Interviewer: The target is the N-terminal TPP-binding domain of a bacterial thiamine pyrophosphate enzyme: MTTQTRHWSHDVFAEMKARDIQTVATIPDGGLTQLLNMVVADKDMRLVTLSTEEEGVGVATGQWLGGKRAMIAMQSSGVGNCINALGIPVTMRAPCLMLVTMRGQWGEFNPWQVPMGMATRTVLEAVGVRCFPVEHAAEIGETFAAAADIAFHGRLSAAVLVSQRVIGAKGFGQK

The starting design is a 64-residue minibinder: MRRFLSDEEREELIAAIRKKFRKKFKDVDDIFDNPEQASEALRFIRKELDKAFGDQLEAEDDLD

Predicted structure:
Amino acid sequence: MTTQTRHWSHDVFAEMKARDIQTVATIPDGGLTQLLNMVVADKDMRLVTLSTEEEGVGVATGQWLGGKRAMIAMQSSGVGNCINALGIPVTMRAPCLMLVTMRGQWGEFNPWQVPMGMATRTVLEAVGVRCFPVEHAAEIGETFAAAADIAFHGRLSAAVLVSQRVIGAKGFGQK
Amino acid sequence: MRRFLSDEEREELIAAIRKKFRKKFKDVDDIFDNPEQASEALRFIRKELDKAFGDQLEAEDDLD
Repeated sequence: MTTQTRHWSHDVFAEMKARDIQTVATIPDGGLTQLLNMVVADKDMRLVTLSTEEEGVGVATGQWLGGKRAMIAMQSSGVGNCINALGIPVTMRAPCLMLVTMRGQWGEFNPWQVPMGMATRTVLEAVGVRCFPVEHAAEIGETFAAAADIAFHGRLSAAVLVSQRVIGAKGFGQK
Repeated sequence: MRRFLSDEEREELIAAIRKKFRKKFKDVDDIFDNPEQASEALRFIRKELDKAFGDQLEAEDDLD
């Protein structure tokens, strides 16, 4: 019997479909490639490519005001660009769901990634975002589902922080 | 200046912002076709929050 191991993005995508999350606002990152390809290929979903990550907060809040669900996907270095804007959904008690691929952690070789990577959870929590760190690929789907339910049912800001251990230290091609 | 909204005050604020948002952005899909529209949505919501808390310029912006 052949057991197929699939990338964690399939689990997240399934949870997105189950919750009718129709829009992903992003600045693409290598750790997100498989997930974003599935979003682009789905006829009921839309990928919004941002020029700066704070715009994703506008997409998420605007979609919710319009009766739809959106999420934001970015690398941890982009979180710093969102901090002020995240005060908006926190103040409104509007849902804001983020998926963050972490850098500046496990085996990070690029020193420019370390300051924001080390600070990501702390600064998100400081502005009122509930963080859900995940260290293992097998847990990402259920962690995402839990965060999404808190965001959309609780009308809160939630961020899933996908560990660099899962994403890979050398940008997904060590060899 | 208020520090907190009651739950009722917050829902009234959201309803007012939603109404104005839907008038300005009648086709939600159109506001996300490019980064400029995403930026416009963010600025609009921020401006409405500033108005709701009385934190805006002394008068309407008439900058050239």

What is the site like?

Designer: It centres on the target's helical stretches E54 to G66 and N84 to M92, with neighbouring strands and loops. The starting binder has no reliable placement there. All structures and binding effects here are computed, not measured.

Interviewer: How would you describe the impact of L42→A, in the binder's third helix?

Designer: Negative, the prediction says. The binder remains unplaced, so no contacts explain it.

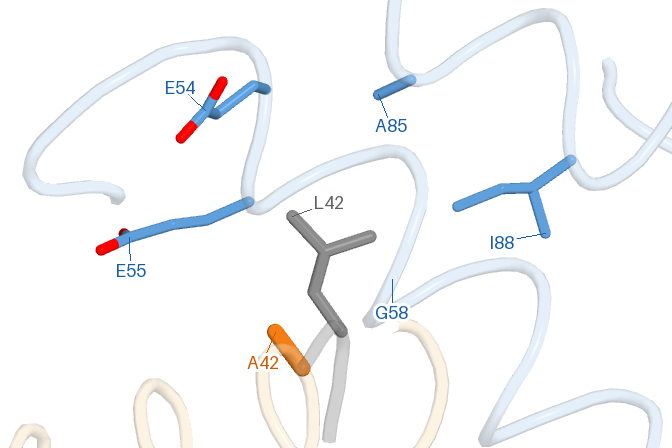
L42→A near target E54, G58 and A85, with the old side chain gray, the new one orange and target residues blue. Throughout, dashed lines are the polar contacts of just the one model drawn; the text counts only contacts that most of the models share.

Interviewer: Does E11→Y + F32→H, in the first and second helices, retain, exceed or fall short of the starting binding?

Designer: It is predicted to fall short. There is still no dependable pose, and neither change can be singled out.

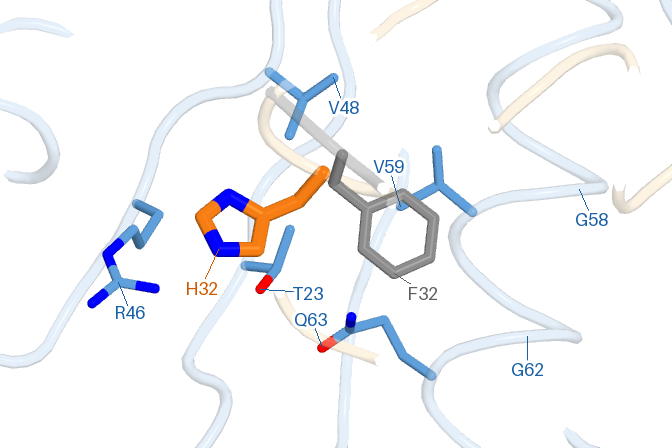
F32→H near target T23, R46, V48 and Q63.

Interviewer: How would binding shift with R18→L + F53→N, in the first and third helices?

Designer: It is expected to weaken, again without a settled pose to show why.

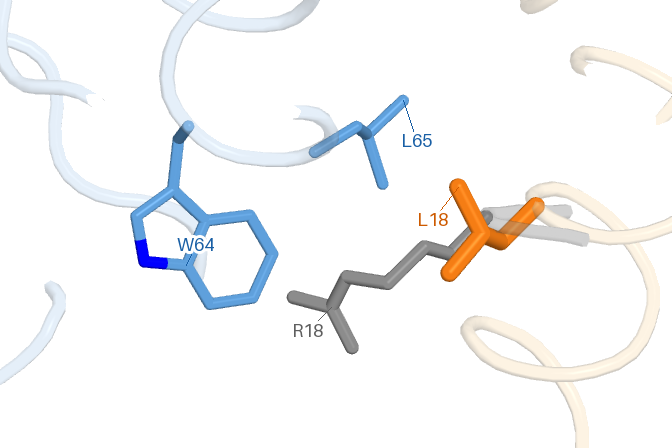
R18→L near target W64 and L65.

Interviewer: What is the impact of V28→S + P35→K, in the second and third helices?

Designer: Negligible, as computed. Placement stays uncertain, and the start remains the running best.

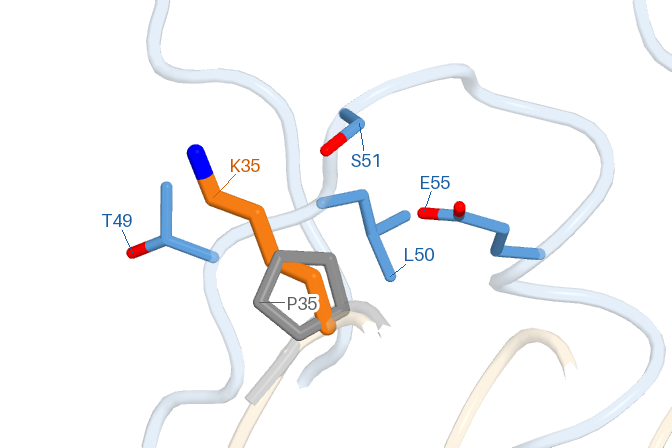
P35→K near target T49, L50, S51 and E55.

Interviewer: How does R10→L, in the first helix, compare?

Designer: It exceeds the start in predicted binding and becomes the running best. The binder now has a defined pose, with L10 against target M92 and R93. Leucine probably suits methionine and the hydrocarbon stem of R93, while removing a repelling positive charge.

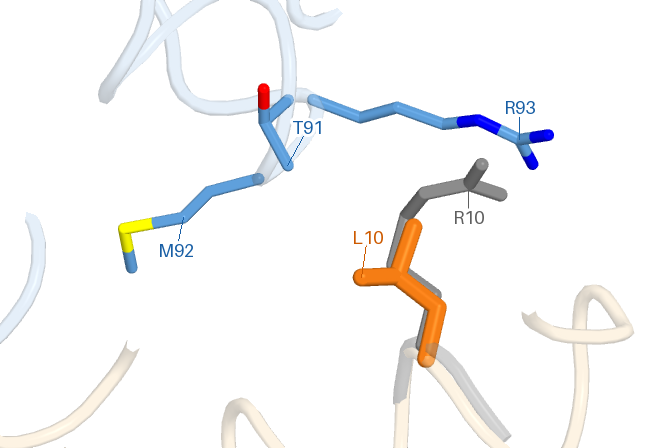
R10→L near target T91, M92 and R93.

Interviewer: Binder V28 rests against target Q63, G66 and K68, and its backbone hydrogen-bonds to Q63. Would V28→P shift binding?

Designer: No shift is predicted, so valine stays. Proline loses the packing but keeps the backbone bond, which may matter more.

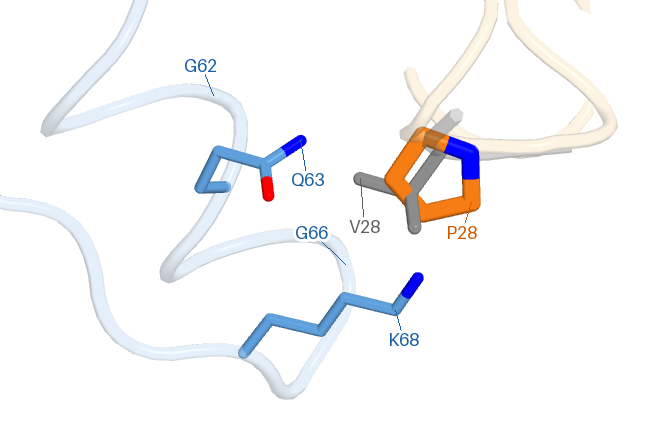
V28→P near target Q63, G66 and K68.

Interviewer: Binder I17, in the first helix, grazes target L65. What is the impact of I17→T?

Designer: Negative in the model, and the pose becomes uncertain. So faint a contact hardly explains that; perhaps isoleucine supports the binder's own fold better than polar threonine.

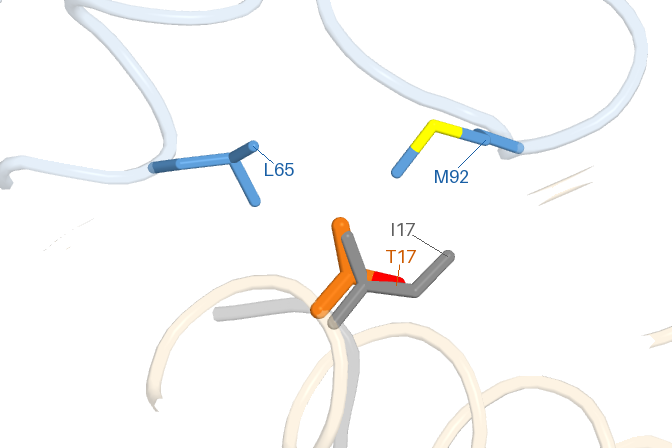
I17→T near target L65 and M92.

Interviewer: Binder P35 lies against target L50. Does P35→G retain the binding of the running best?

Designer: It is predicted to, though it isn't kept. Glycine only brushes target T49, L50, S51 and E55. Binder V28 loses target K68, while binder F32 trades target T23 and R46 for V59 and G62, possibly offsetting the losses.

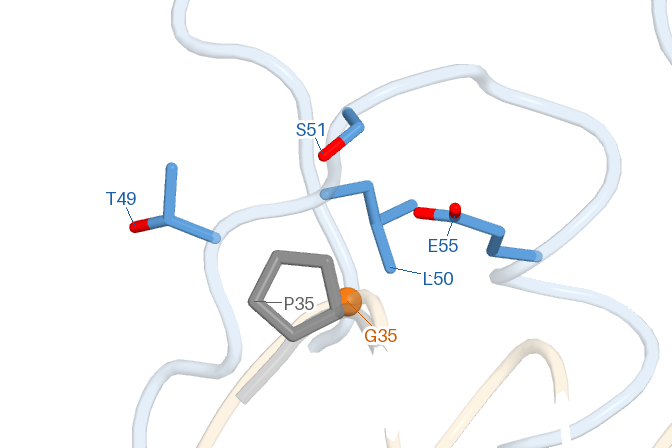
P35→G near target T49, L50, S51 and E55.

Interviewer: Binder I31, in the second helix, leans on target Q63. How would binding shift with I31→L?

Designer: Hardly at all, as modelled, and isoleucine stays. Leucine only skims Q63, and binder F32 loses target T23, suggesting neither contact is decisive.

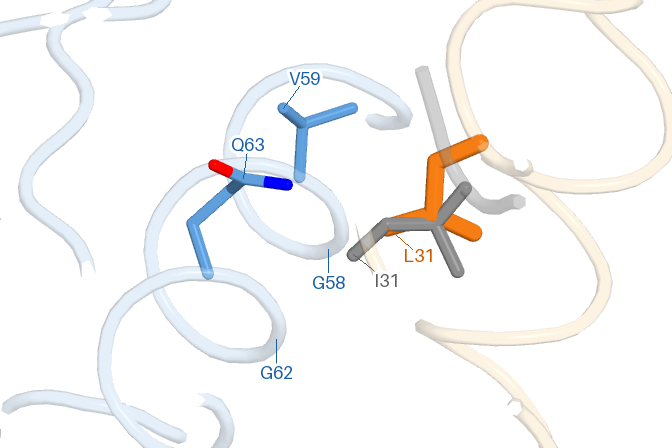
I31→L near target V59, G62 and Q63.

Interviewer: Binder L42 nestles among target E54, V57, G58 and A85. What impact does L42→P have?

Designer: A negative one is predicted, with no reliable pose left. Proline probably both disturbs the helix and removes leucine's packing.

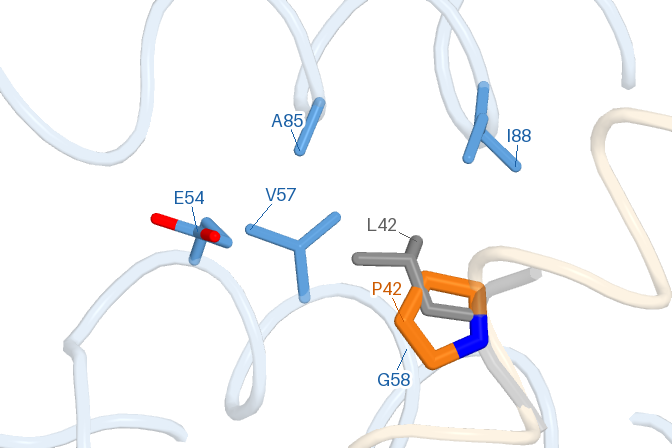
L42→P near target E54, V57, G58 and A85.

Interviewer: Binder N34, in a loop, has no lasting target contact. How does N34→S compare with the running best?

Designer: Its computed binding exceeds it, so serine is carried forward. It has no lasting contact either, so the interface doesn't explain the gain. Serine may help cap the start of the third helix.

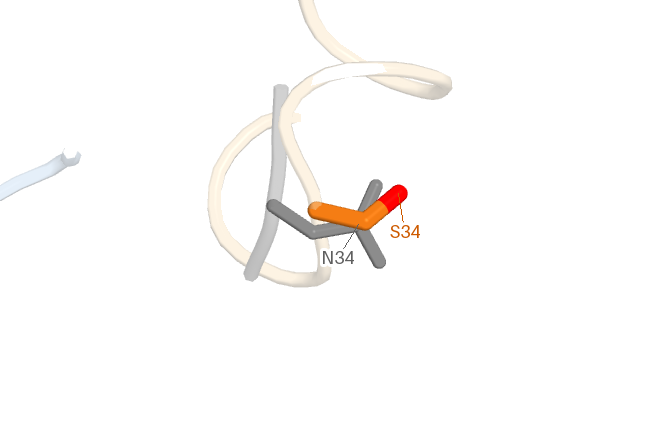
N34→S, with no target residue close enough to draw.

Interviewer: Binder L10 meets target M92 and R93. In the same helix, R22 hydrogen-bonds to the target's L65 backbone and touches G66. How would L10→Y + R22→L shift binding?

Designer: It is expected to weaken. Tyrosine keeps only R93, while leucine cannot make arginine's hydrogen bond and just grazes L65 and G66. Either loss could be responsible. Second-helix contacts also rearrange, and a new salt bridge from binder D33 to target R46 apparently doesn't compensate.

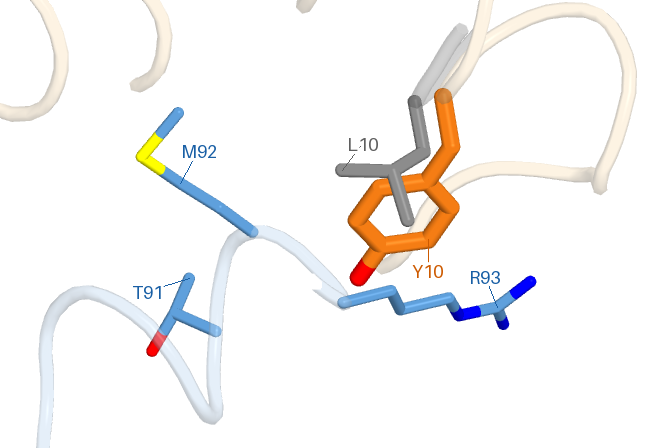
L10→Y near target T91, M92 and R93.

Interviewer: Binder S39, in the third helix, sits against target E55. What is the impact of L10→Y + S39→A?

Designer: Negative, by prediction, and the pose is no longer dependable. Both candidates with Y10 do worse, hinting that the ring fits poorly, although neither isolates it.

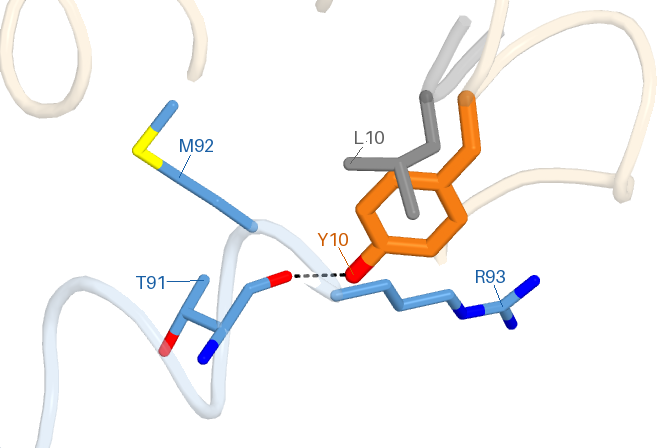
L10→Y beside target T91, M92 and R93.

Interviewer: Binder L13, in the first helix, has no steady partner, while F32 touches target T23, R46, V48 and Q63. Does L13→M + F32→A retain, exceed or fall short?

Designer: It exceeds the running best in modelled binding, and both changes stay. Methionine brushes target M92, and alanine keeps R46 and V48. Target R46 gains packing and a backbone hydrogen bond from binder D29, plus a salt bridge from D33, though binder L42 loses target A85. Removing the ring may let those aspartates approach, but the changes aren't separated.

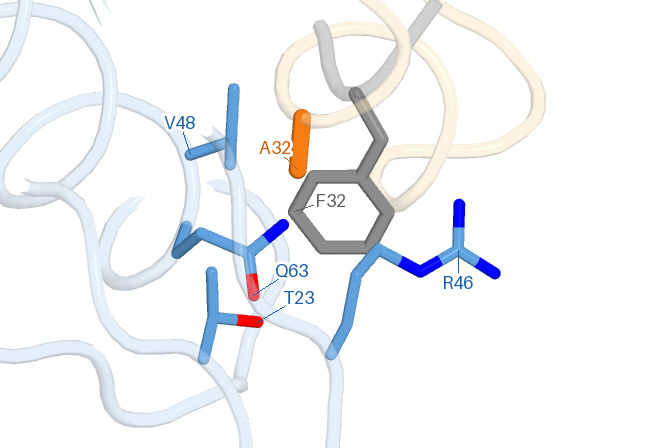
F32→A near target T23, R46, V48 and Q63.

Interviewer: Binder I14, in the first helix, contacts target W64 and M92. Binder V28 touches target G66 and K68 and bonds to Q63. How would I14→V + V28→P shift binding?

Designer: It is predicted to strengthen, giving a new running best. Both positions keep those contacts. Binder I17 gains target M92, while binder R22, A38 and L42 lose contacts with target G66, E55 and V57 respectively. Proline alone was neutral earlier, so the smaller V14 may be letting I17 approach, but the surrounding sequence now differs.

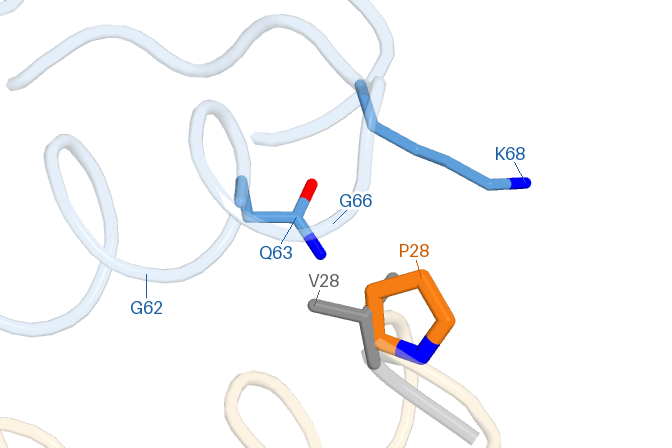
V28→P near target G62, Q63, G66 and K68.

Interviewer: Binder D33 forms a salt bridge with target R46, and binder L42 rests on target E54 and G58. What is the impact of D33→Q + L42→N?

Designer: Strongly negative, as computed. Glutamine scarcely reaches R46 and asparagine keeps only G58, though binder S39 gains a hydrogen bond to target E55. Losing the charge pair and putting a polar group in leucine's place could both contribute.

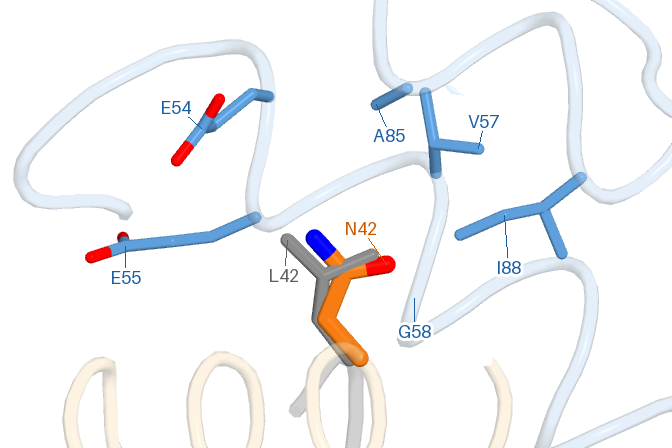
L42→N near target E54, V57, G58 and A85.

Interviewer: Binder F21, in the first helix, covers target G62 and L65, and binder S39 touches target E55. How does F21→V + S39→A compare?

Designer: It exceeds the running best in predicted binding, and both changes are kept. Valine retains L65 and alanine E55. Binder A38 regains target E55 and binder L42 regains target V57 and A85, although the binder's own R46 loses a salt bridge to target E54. The smaller side chains may together let the third helix sit closer.

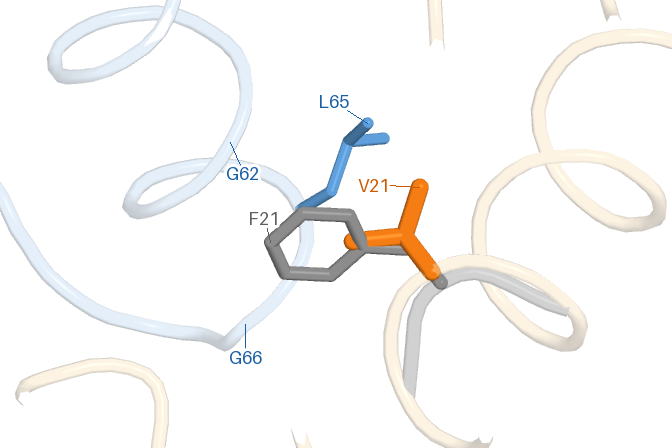
F21→V near target G62, L65 and G66.

Interviewer: Binder L10 still meets target M92 and R93, and binder P28 holds target Q63, G66 and K68. How would L10→R + P28→T shift binding?

Designer: It is expected to weaken greatly. Arginine keeps the packing but puts positive charge beside target R93, which loses its salt bridge with binder D7. Threonine makes no stable contact. New salt bridges from binder D30 to target R46 and K68 don't rescue the candidate. Repulsion fits the earlier result at position 10, but threonine may share the blame.

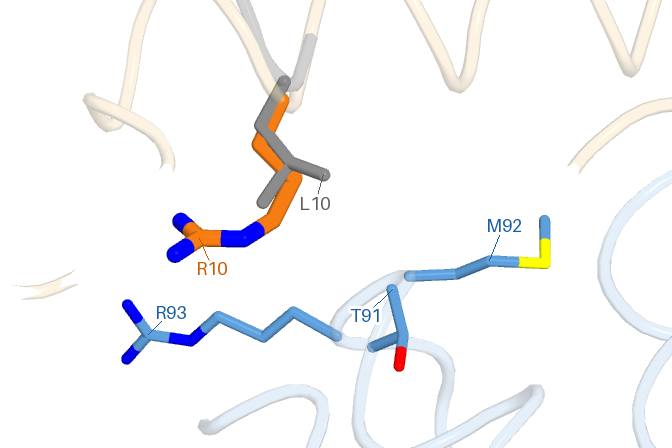
L10→R near target T91, M92 and R93.

Interviewer: Binder P35 now lies against target L50 and S51. What is the impact of P35→G here?

Designer: Negative, the model says. Glycine only skims target V48, T49 and E55, and binder A32 loses target V48. This change was neutral earlier, perhaps because the binder's large F32 could then find compensating contacts.

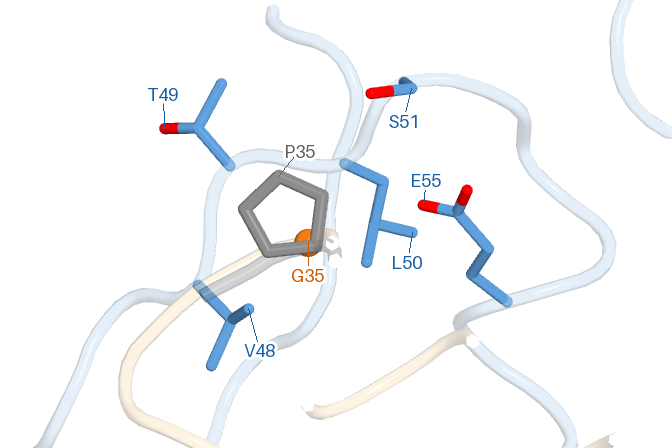
P35→G near target V48, L50, S51 and E55.

Interviewer: Which design is best overall?

Designer: The one carrying R10→L + L13→M + I14→V + F21→V + V28→P + F32→A + N34→S + S39→A. Its predicted binding is far better than the start's, with a confidently modelled interface: MRRFLSDEELEEMVAAIRKKVRKKFKDPDDIADSPEQAAEALRFIRKELDKAFGDQLEAEDDLD

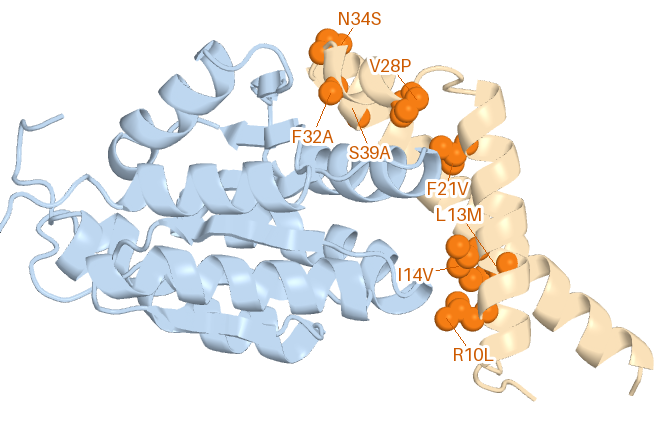
The whole final complex, with the target pale blue, the binder pale orange and side chains that differ from the start as orange spheres.

Interviewer: What does this target want from a binder?

Designer: In the first helix, the predictions favor aliphatic side chains at 10, 14, 17 and 21, covering target M92, W64 and L65. Around them, binder D7 and E11 pair with target R93 and R155, and binder R18 and R22 hydrogen-bond to the target's L65 backbone.

In the second, they favor a backbone bond from position 28 to target Q63, and acids at 29 and 33 facing target R46. In the third, binder L42 fits against target V57, G58 and A85, while binder I45, L49 and F53 extend the nonpolar surface. Serine suits loop position 34. Smaller residues at 14, 21, 32 and 39 look useful, though each gain comes from paired changes.

The predictions argue against positive charge, and possibly a ring, at 10, threonine at 17, glycine at 35 in the refined binder, and shrinking L42 or replacing it with proline.